The binder covers a mostly helical surface of a bacterial LysR family transcriptional regulator, where nonpolar patches lie among charged side chains. The binder is a nanobody, numbered sequentially along its chain rather than by an antibody scheme. All structures and binding effects here come from computation, and none has been measured.

Target sequence: MDLKKLRYFIAVAEELHFNRAASKLNMTQPPLTQQIQSLEEELGVKLLERTKRQVRLTAAGAVFLDESRRMVSQLEQAVMRTKRASQGKIGHLSIAFVDSAVGGMLVNVIKGFRERFPEVELSLSSQFKRIITSVS

Starting nanobody: QVQLVESGGGLVQAGGSLRLSCAASGITDSIFFMGWYRQAPGKERELVAGIFSITGRTYYADSVKGRFTISRDNAKNTVYLQMNSLKPEDTAVYYCAAIVLDSSRYEYWGQGTQVTVSS

Folding the sequences together gives this model.
């Protein structure tokens, strides 16, 4: 799971329409759908329900949307603090901070999700497990 | 990867206006933040204004609040800086920059565009 998949999920969750979300993201629908399906597989849960005419959030999807929005806001604030402190310096310190903040925020999203949906079994990818381990 | 091209700089009298543009190309769907920095001779580079791709939230340095406006055209992957009520103190090279998550190179920079405000 990465920030790109969260961005795509937030767009679909806010539009409740894959074509409109894809247009806002300046992409076509098939890769967007694939990224959402990949996210659901990594979480082991459906976030969206689709019929031929309608897209809606599941209960898990609504919770995940709230947690994802909170994480993105926290990341934005962290980036701004770093950029102000570094005065635009291109350097390893700025890169290391962004990596650490993303990993820590993803862990908090998963933790908050598990607290709200304790009966849902979560499947974590190897890439996501590495991110969690590197933050600890 | 990501390439940034600035345009719109130039010479303008104090109190005038300019609009800077920054067009992004390449793998742009991973851009998290785009912003404008400026560097006057003998001074450190400073963040002037920025916009986040996911939320659209904006940032402005105190020295430009109320005079500068940043905006983004998602369809063109272009960020604009509208600079009004320009002062001689705004004279600098203005650089567009992007933060790209999911890349080994997290920051990309344009070549810069000169803005000169005459008194």
């Amino acid at each position: 799971m990465d920030l790109k998949k969260l961005r795509y999920f937030i767009a679909v969750a806010e539009e409740l329409h894959f074509n409109r979300a894809a247009s806002k993201l300046n992409m076509t629908q098939p890769p967007l759908t694939q990224q959402i399906q990949s996210l659901e597989e990594e979480l082991g849960v459906k976030l969206l329900e689709r019929t031929k005419r309608q897209v809606r959030l599941t209960a898990a999807g609504a919770v995940f949307l709230d947690e994802s929005r909170r994480m993105v806001s926290q990341l934005e604030q962290a980036v701004m603090r770093t950029k102000r402190a570094s005065q635009g310096k291109i350097g390893h310190l700025s890169i290391a901070f962004v990596d650490s903040a993303v990993g820590g925020m993803l862990v908090n999203v998963i933790k908050g999700f598990r607290e709200r949906f304790p009966e849902v079994e979560l499947s974590l990818s190897s890439q996501f497990k590495r991110i969690i381990t590197s933050v600890s | 990867q990501v390439q940034l091209v600035e345009s719109g700089g130039g010479l303008v009298q104090a109190g005038g206006s300019l609009r800077l543009s920054c067009a992004a190309s390449g793998i742009t769907d991973s851009i998290f933040f785009m912003g404008w920095y400026r560097q006057a001779p003998g001074k450190e580079r400073e963040l002037v204004a920025g916009i986040f791709s996911i939320t659209g939230r904006t940032y402005y340095a105190d020295s430009v609040k109320g005079r500068f406006t940043i905006s983004r055209d998602n369809a063109k992957n272009t960020v604009y800086l509208q600079m009004n009520s320009l002062k001689p103190e705004d004279t600098a090279v203005y650089y567009c920059a992007a933060i790209v998550l999911d890349s080994s190179r997290y920051e990309y920079w344009g070549q810069g565009t000169q803005v000169t405000v005459s008194s």

Each variant edits the working design, the best nanobody so far, and is compared with it.

What does D29W+T55N+I99W do? Binder D29 in CDR1 hydrogen-bonds to target R7 and Y8, T55 in CDR2 hydrogen-bonds to target E76, and I99 in CDR3 rests against target K83. The variant is predicted to bind far worse, with no reliable placement. Two bulky tryptophans may crowd the interface, but no single edit can be blamed.

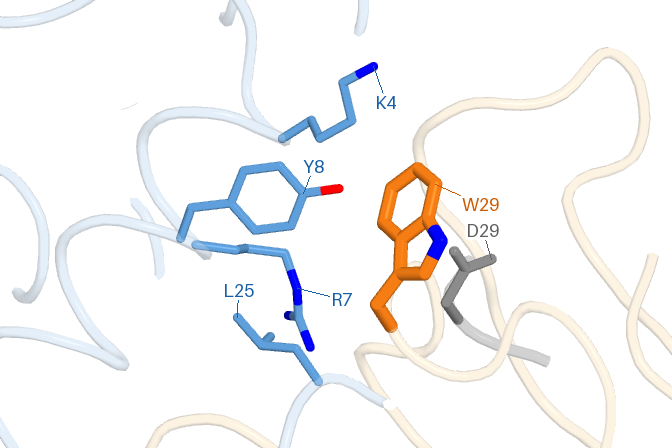
D29W, with the old side chain gray, the new one orange, and target K4, R7, Y8 and L25 blue. The close-ups each come from a single predicted structure, whose polar contacts are dashed; the description keeps to bonds found in a majority of the models.

How does D102G fare, given that this CDR3 aspartate lies near the like-charged target D2? Predicted binding is about the same, so the working design stays. The glycine makes no lasting contact, while binder E44 pairs with target K89 and binder R57 hydrogen-bonds to target S73. The repulsion apparently costs little.

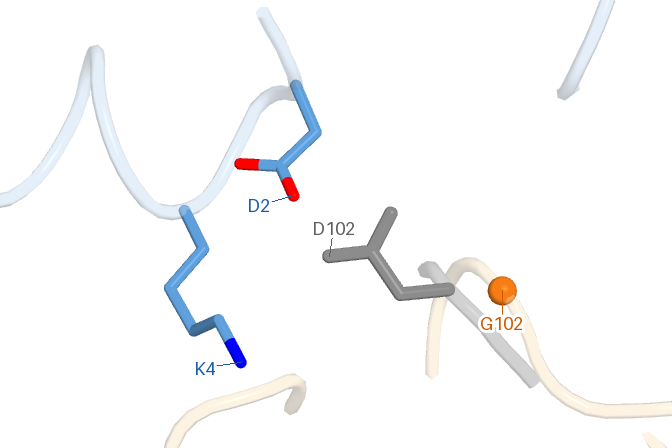
D102G near target D2 and K4.

What about L101R+Y106H in CDR3? The leucine nestles against target L3 and V98, and the tyrosine lies on target I95 and hydrogen-bonds to target D99. By the model, this variant is far less likely to bind, and its position is uncertain. A charge in a nonpolar patch and a shorter ring could each contribute.

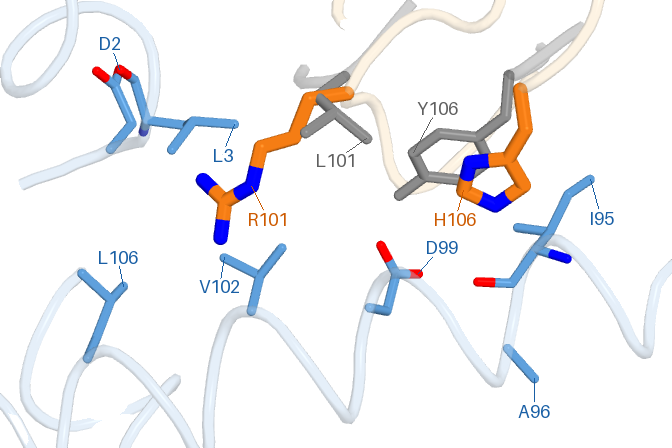
L101R+Y106H laid onto the earlier pose, with target residues including L3, I95 and D99.

What happens with R57D+Y106M, where binder R57 in CDR2 forms a salt bridge with target E76 and binder Y106 meets target I95 and D99? The pair is computed to be unfavorable and yields no dependable pose. Aspartate reverses the charge, and methionine lacks tyrosine's hydroxyl, so either might matter.

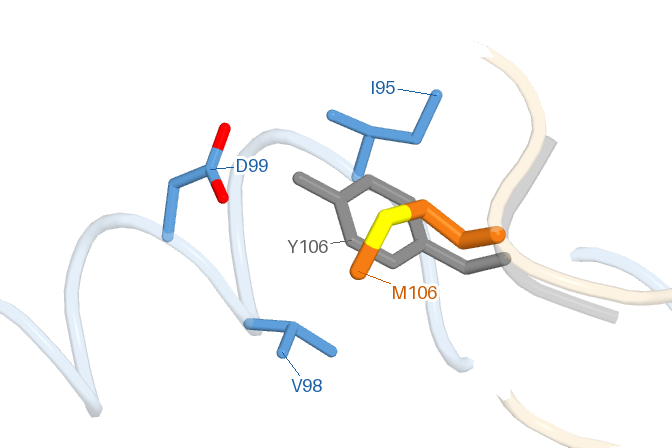
Y106M beside target I95, V98 and D99.

And R57D alone, replacing that partner of target E76? It too is predicted to weaken binding, again without a settled pose. This edit is enough for a loss, probably because one carboxylate repels another.

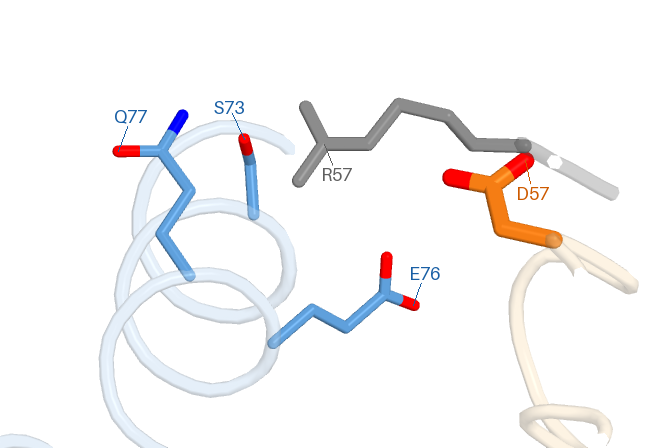
R57D facing target S73, E76 and Q77.

How does CDR1 take D29G+F33Y, when the aspartate bonds to target R7 and Y8 and the phenylalanine touches target M80? Predicted binding hardly changes, and neither edit is kept. The glycine only grazes target Y8 and L25, the tyrosine meets target M80 and K83, and binder R57 bonds to target S73. Either the aspartate is dispensable or the gains offset its loss.

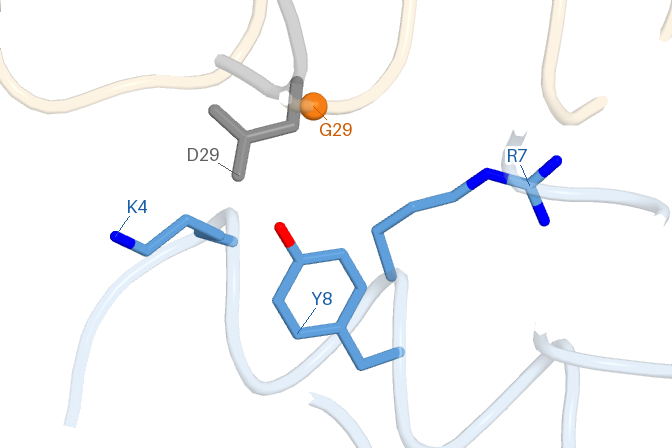
D29G near target K4, R7 and Y8.

What follows from F32Y+Y59R+L101V? Binder F32 in CDR1 sits against target L75, E76 and V79, Y59 in CDR2 against target M80 and R84, and L101 against target L3 and V98. The set is predicted to impair binding greatly, leaving no trustworthy pose. A buried hydroxyl, an arginine facing an arginine and reduced nonpolar bulk are all possible causes.

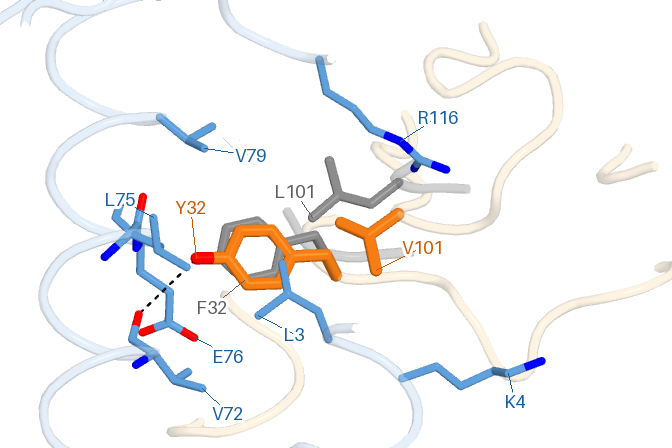
F32Y and L101V among target residues including L3, L75, E76 and V79.

What of D102G+E107Q, at the aspartate near target D2 and the CDR3 glutamate paired with target K83? The variant is less likely to bind, by the model, and cannot be placed reliably. Since D102G alone is neutral, suspicion falls on E107Q, which removes a negative charge beside a basic part of the target.

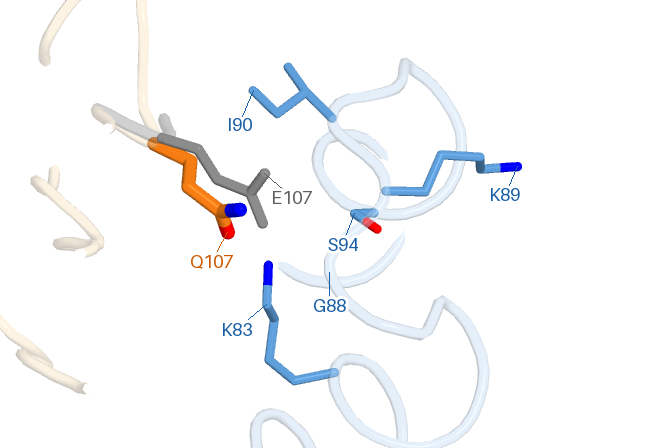
E107Q laid onto the earlier pose, with target K83, G88, K89, I90 and S94.

What does F32P do at the ring touching target L75, E76 and V79? It is computed to be highly unfavorable, with no clear pose. Proline probably leaves this patch uncovered and may also distort CDR1.

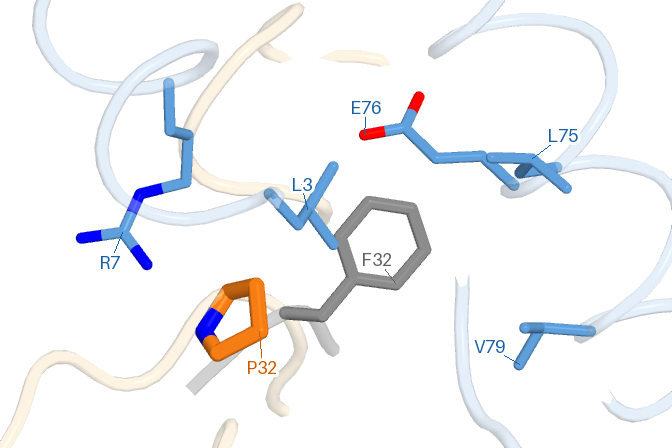
F32P with target L3, R7, L75, E76 and V79.

How about I54S+I99F, where the CDR2 isoleucine leans on target R7 and V72 and the CDR3 isoleucine on target K83? The variant is predicted to bind much worse, and its placement is doubtful. Serine may give up too much nonpolar surface, or phenylalanine may not fit.

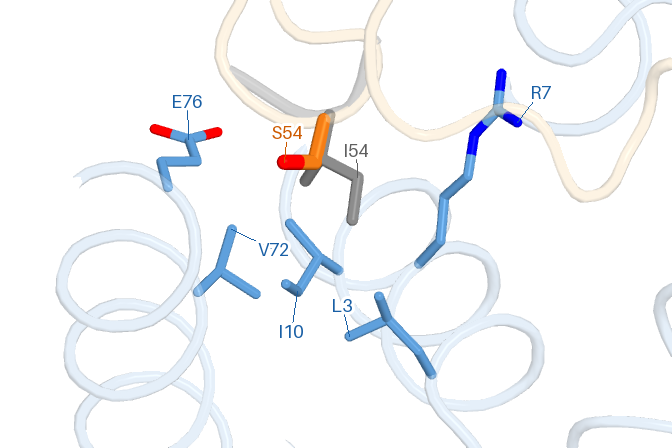
I54S laid onto the earlier pose, with target L3, R7, I10, V72 and E76.

Does S104V matter, at a CDR3 serine that just brushes target I95? It leaves predicted binding essentially level and is not adopted. The valine finds no regular partner, suggesting a peripheral position. Elsewhere, binder F33 reaches target K83, and binder D102 no longer lies close to target D2.

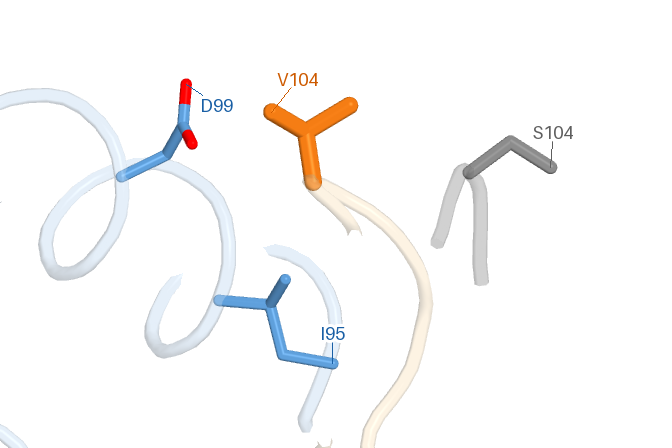
S104V near target I95 and D99, with the old binder laid onto the new pose.

What comes of F52M+Y59I+D102N? Binder F52 in CDR2 covers target E76, V79 and M80, Y59 touches target M80 and R84, and D102 is near target D2. Together the edits are predicted to weaken binding sharply, and no convincing pose emerges. Losing two rings around target M80 is a plausible but unproven cause.

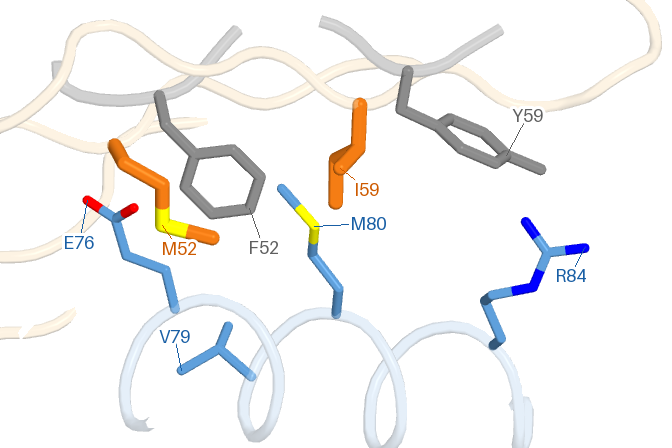
F52M+Y59I beside target E76, V79, M80 and R84.

And Y59E+I99L+D102G, with the tyrosine on target M80 and R84, the isoleucine on target K83 and the aspartate near target D2? This variant is predicted to bind better and becomes the working design. Binder E59 keeps target M80 and forms a salt bridge with target R84, L99 meets target V79 and L93, and G102 has no steady partner. Binder F33 reaches target K83 and binder E107 bonds to the backbone of target G91, though binder R57 loses its bridge to target E76. Charge pairing and a better nonpolar fit may both help.

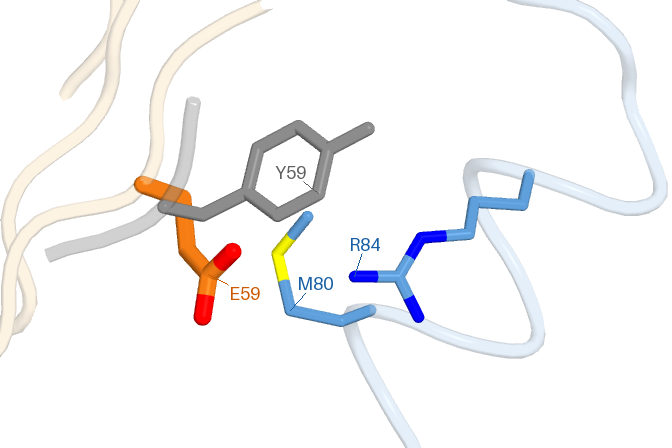
Y59E beside target M80 and R84.

What does F33I+E59Y+E107Q do to those binder contacts with target K83, M80, R84 and G91? It is computed to be strongly unfavorable, with no firm placement. Removing two negative charges from this basic region may explain that, though the lost ring could also count.

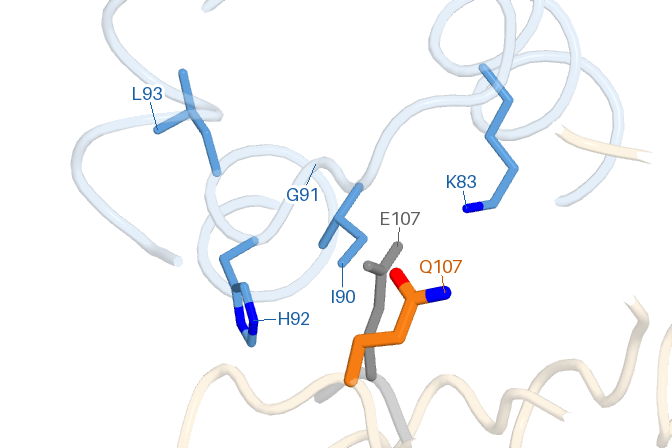
E107Q with target K83, I90, G91, H92 and L93.

How does S53I+L101F fare, where the CDR2 serine skims target R7 and the leucine touches target L3 and V98? The pair is predicted to improve binding, and both edits carry forward. Binder I53 still only skims target R7, whereas binder F101 adds target L75 and V102 to the leucine's partners. The larger ring probably fills the patch more fully, although its effect is not isolated.

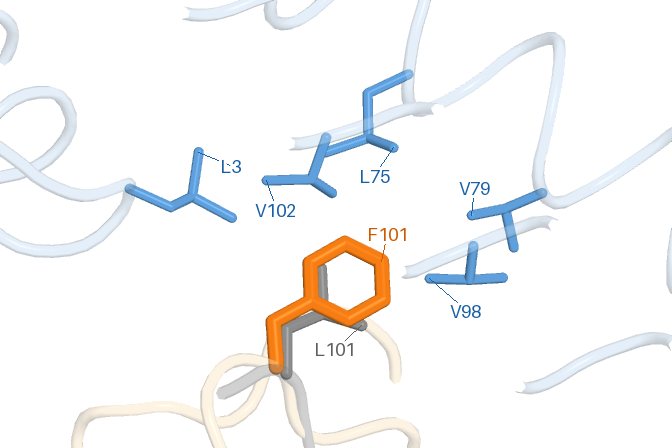
L101F among target L3, L75, V79, V98 and V102.

What about F33E, at the ring resting on target K83? By the model, the variant is more likely to bind, and it becomes the working design. Binder E33 forms a salt bridge with that lysine, and binder E59 switches to it from target R84. Binder R57 regains target E76, while binder L99 gains target I95 and binder F101 loses target V102. Opposite charge apparently suits the lysine better than a ring does.

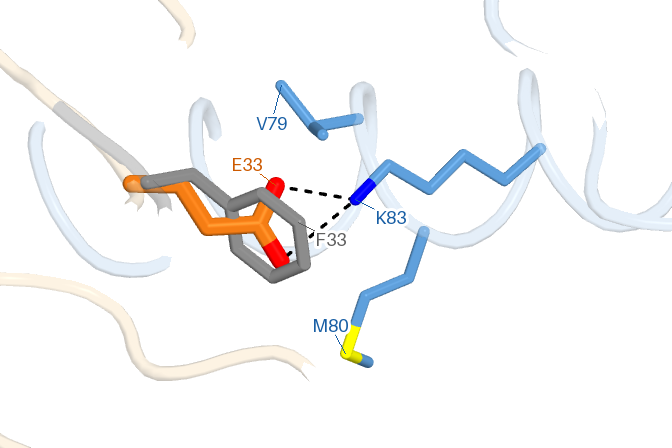
F33E beside target V79, M80 and K83.

The best design overall carries F33E+S53I+Y59E+I99L+L101F+D102G. It is predicted to bind far better than the start, with moderate confidence in its interface.

Final nanobody: QVQLVESGGGLVQAGGSLRLSCAASGITDSIFEMGWYRQAPGKERELVAGIFIITGRTEYADSVKGRFTISRDNAKNTVYLQMNSLKPEDTAVYYCAALVFGSSRYEYWGQGTQVTVSS

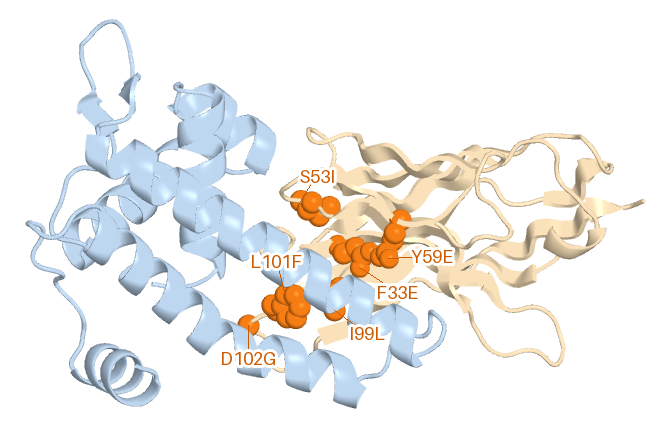
The final complex, with the target pale blue, the binder pale orange and the changed side chains as orange spheres.

What, then, does this target want? The predictions favor aromatic rings at binder positions 32, 52 and 101, over the surface formed by target L3, L75, V79, M80 and V98. Aliphatic side chains appear suitable at binder 54, against target I10 and V72, and at binder 99, against target V79 and I95. Binder Y106 offers a ring to target I95 and a hydrogen bond to target D99.

Around this core, the predictions favor matched charges: glutamates at binder 33 and 59 for target K83, arginine at binder 57 for target E76, and a retained glutamate at binder 107. Binder 102 and 104 seem tolerant. The clearest things to avoid are proline at binder 32 and aspartate at binder 57, each unfavorable alone in the model. Large rings at binder 99, arginine or valine at 101 and glutamine at 107 are also suspect, though only from combined edits.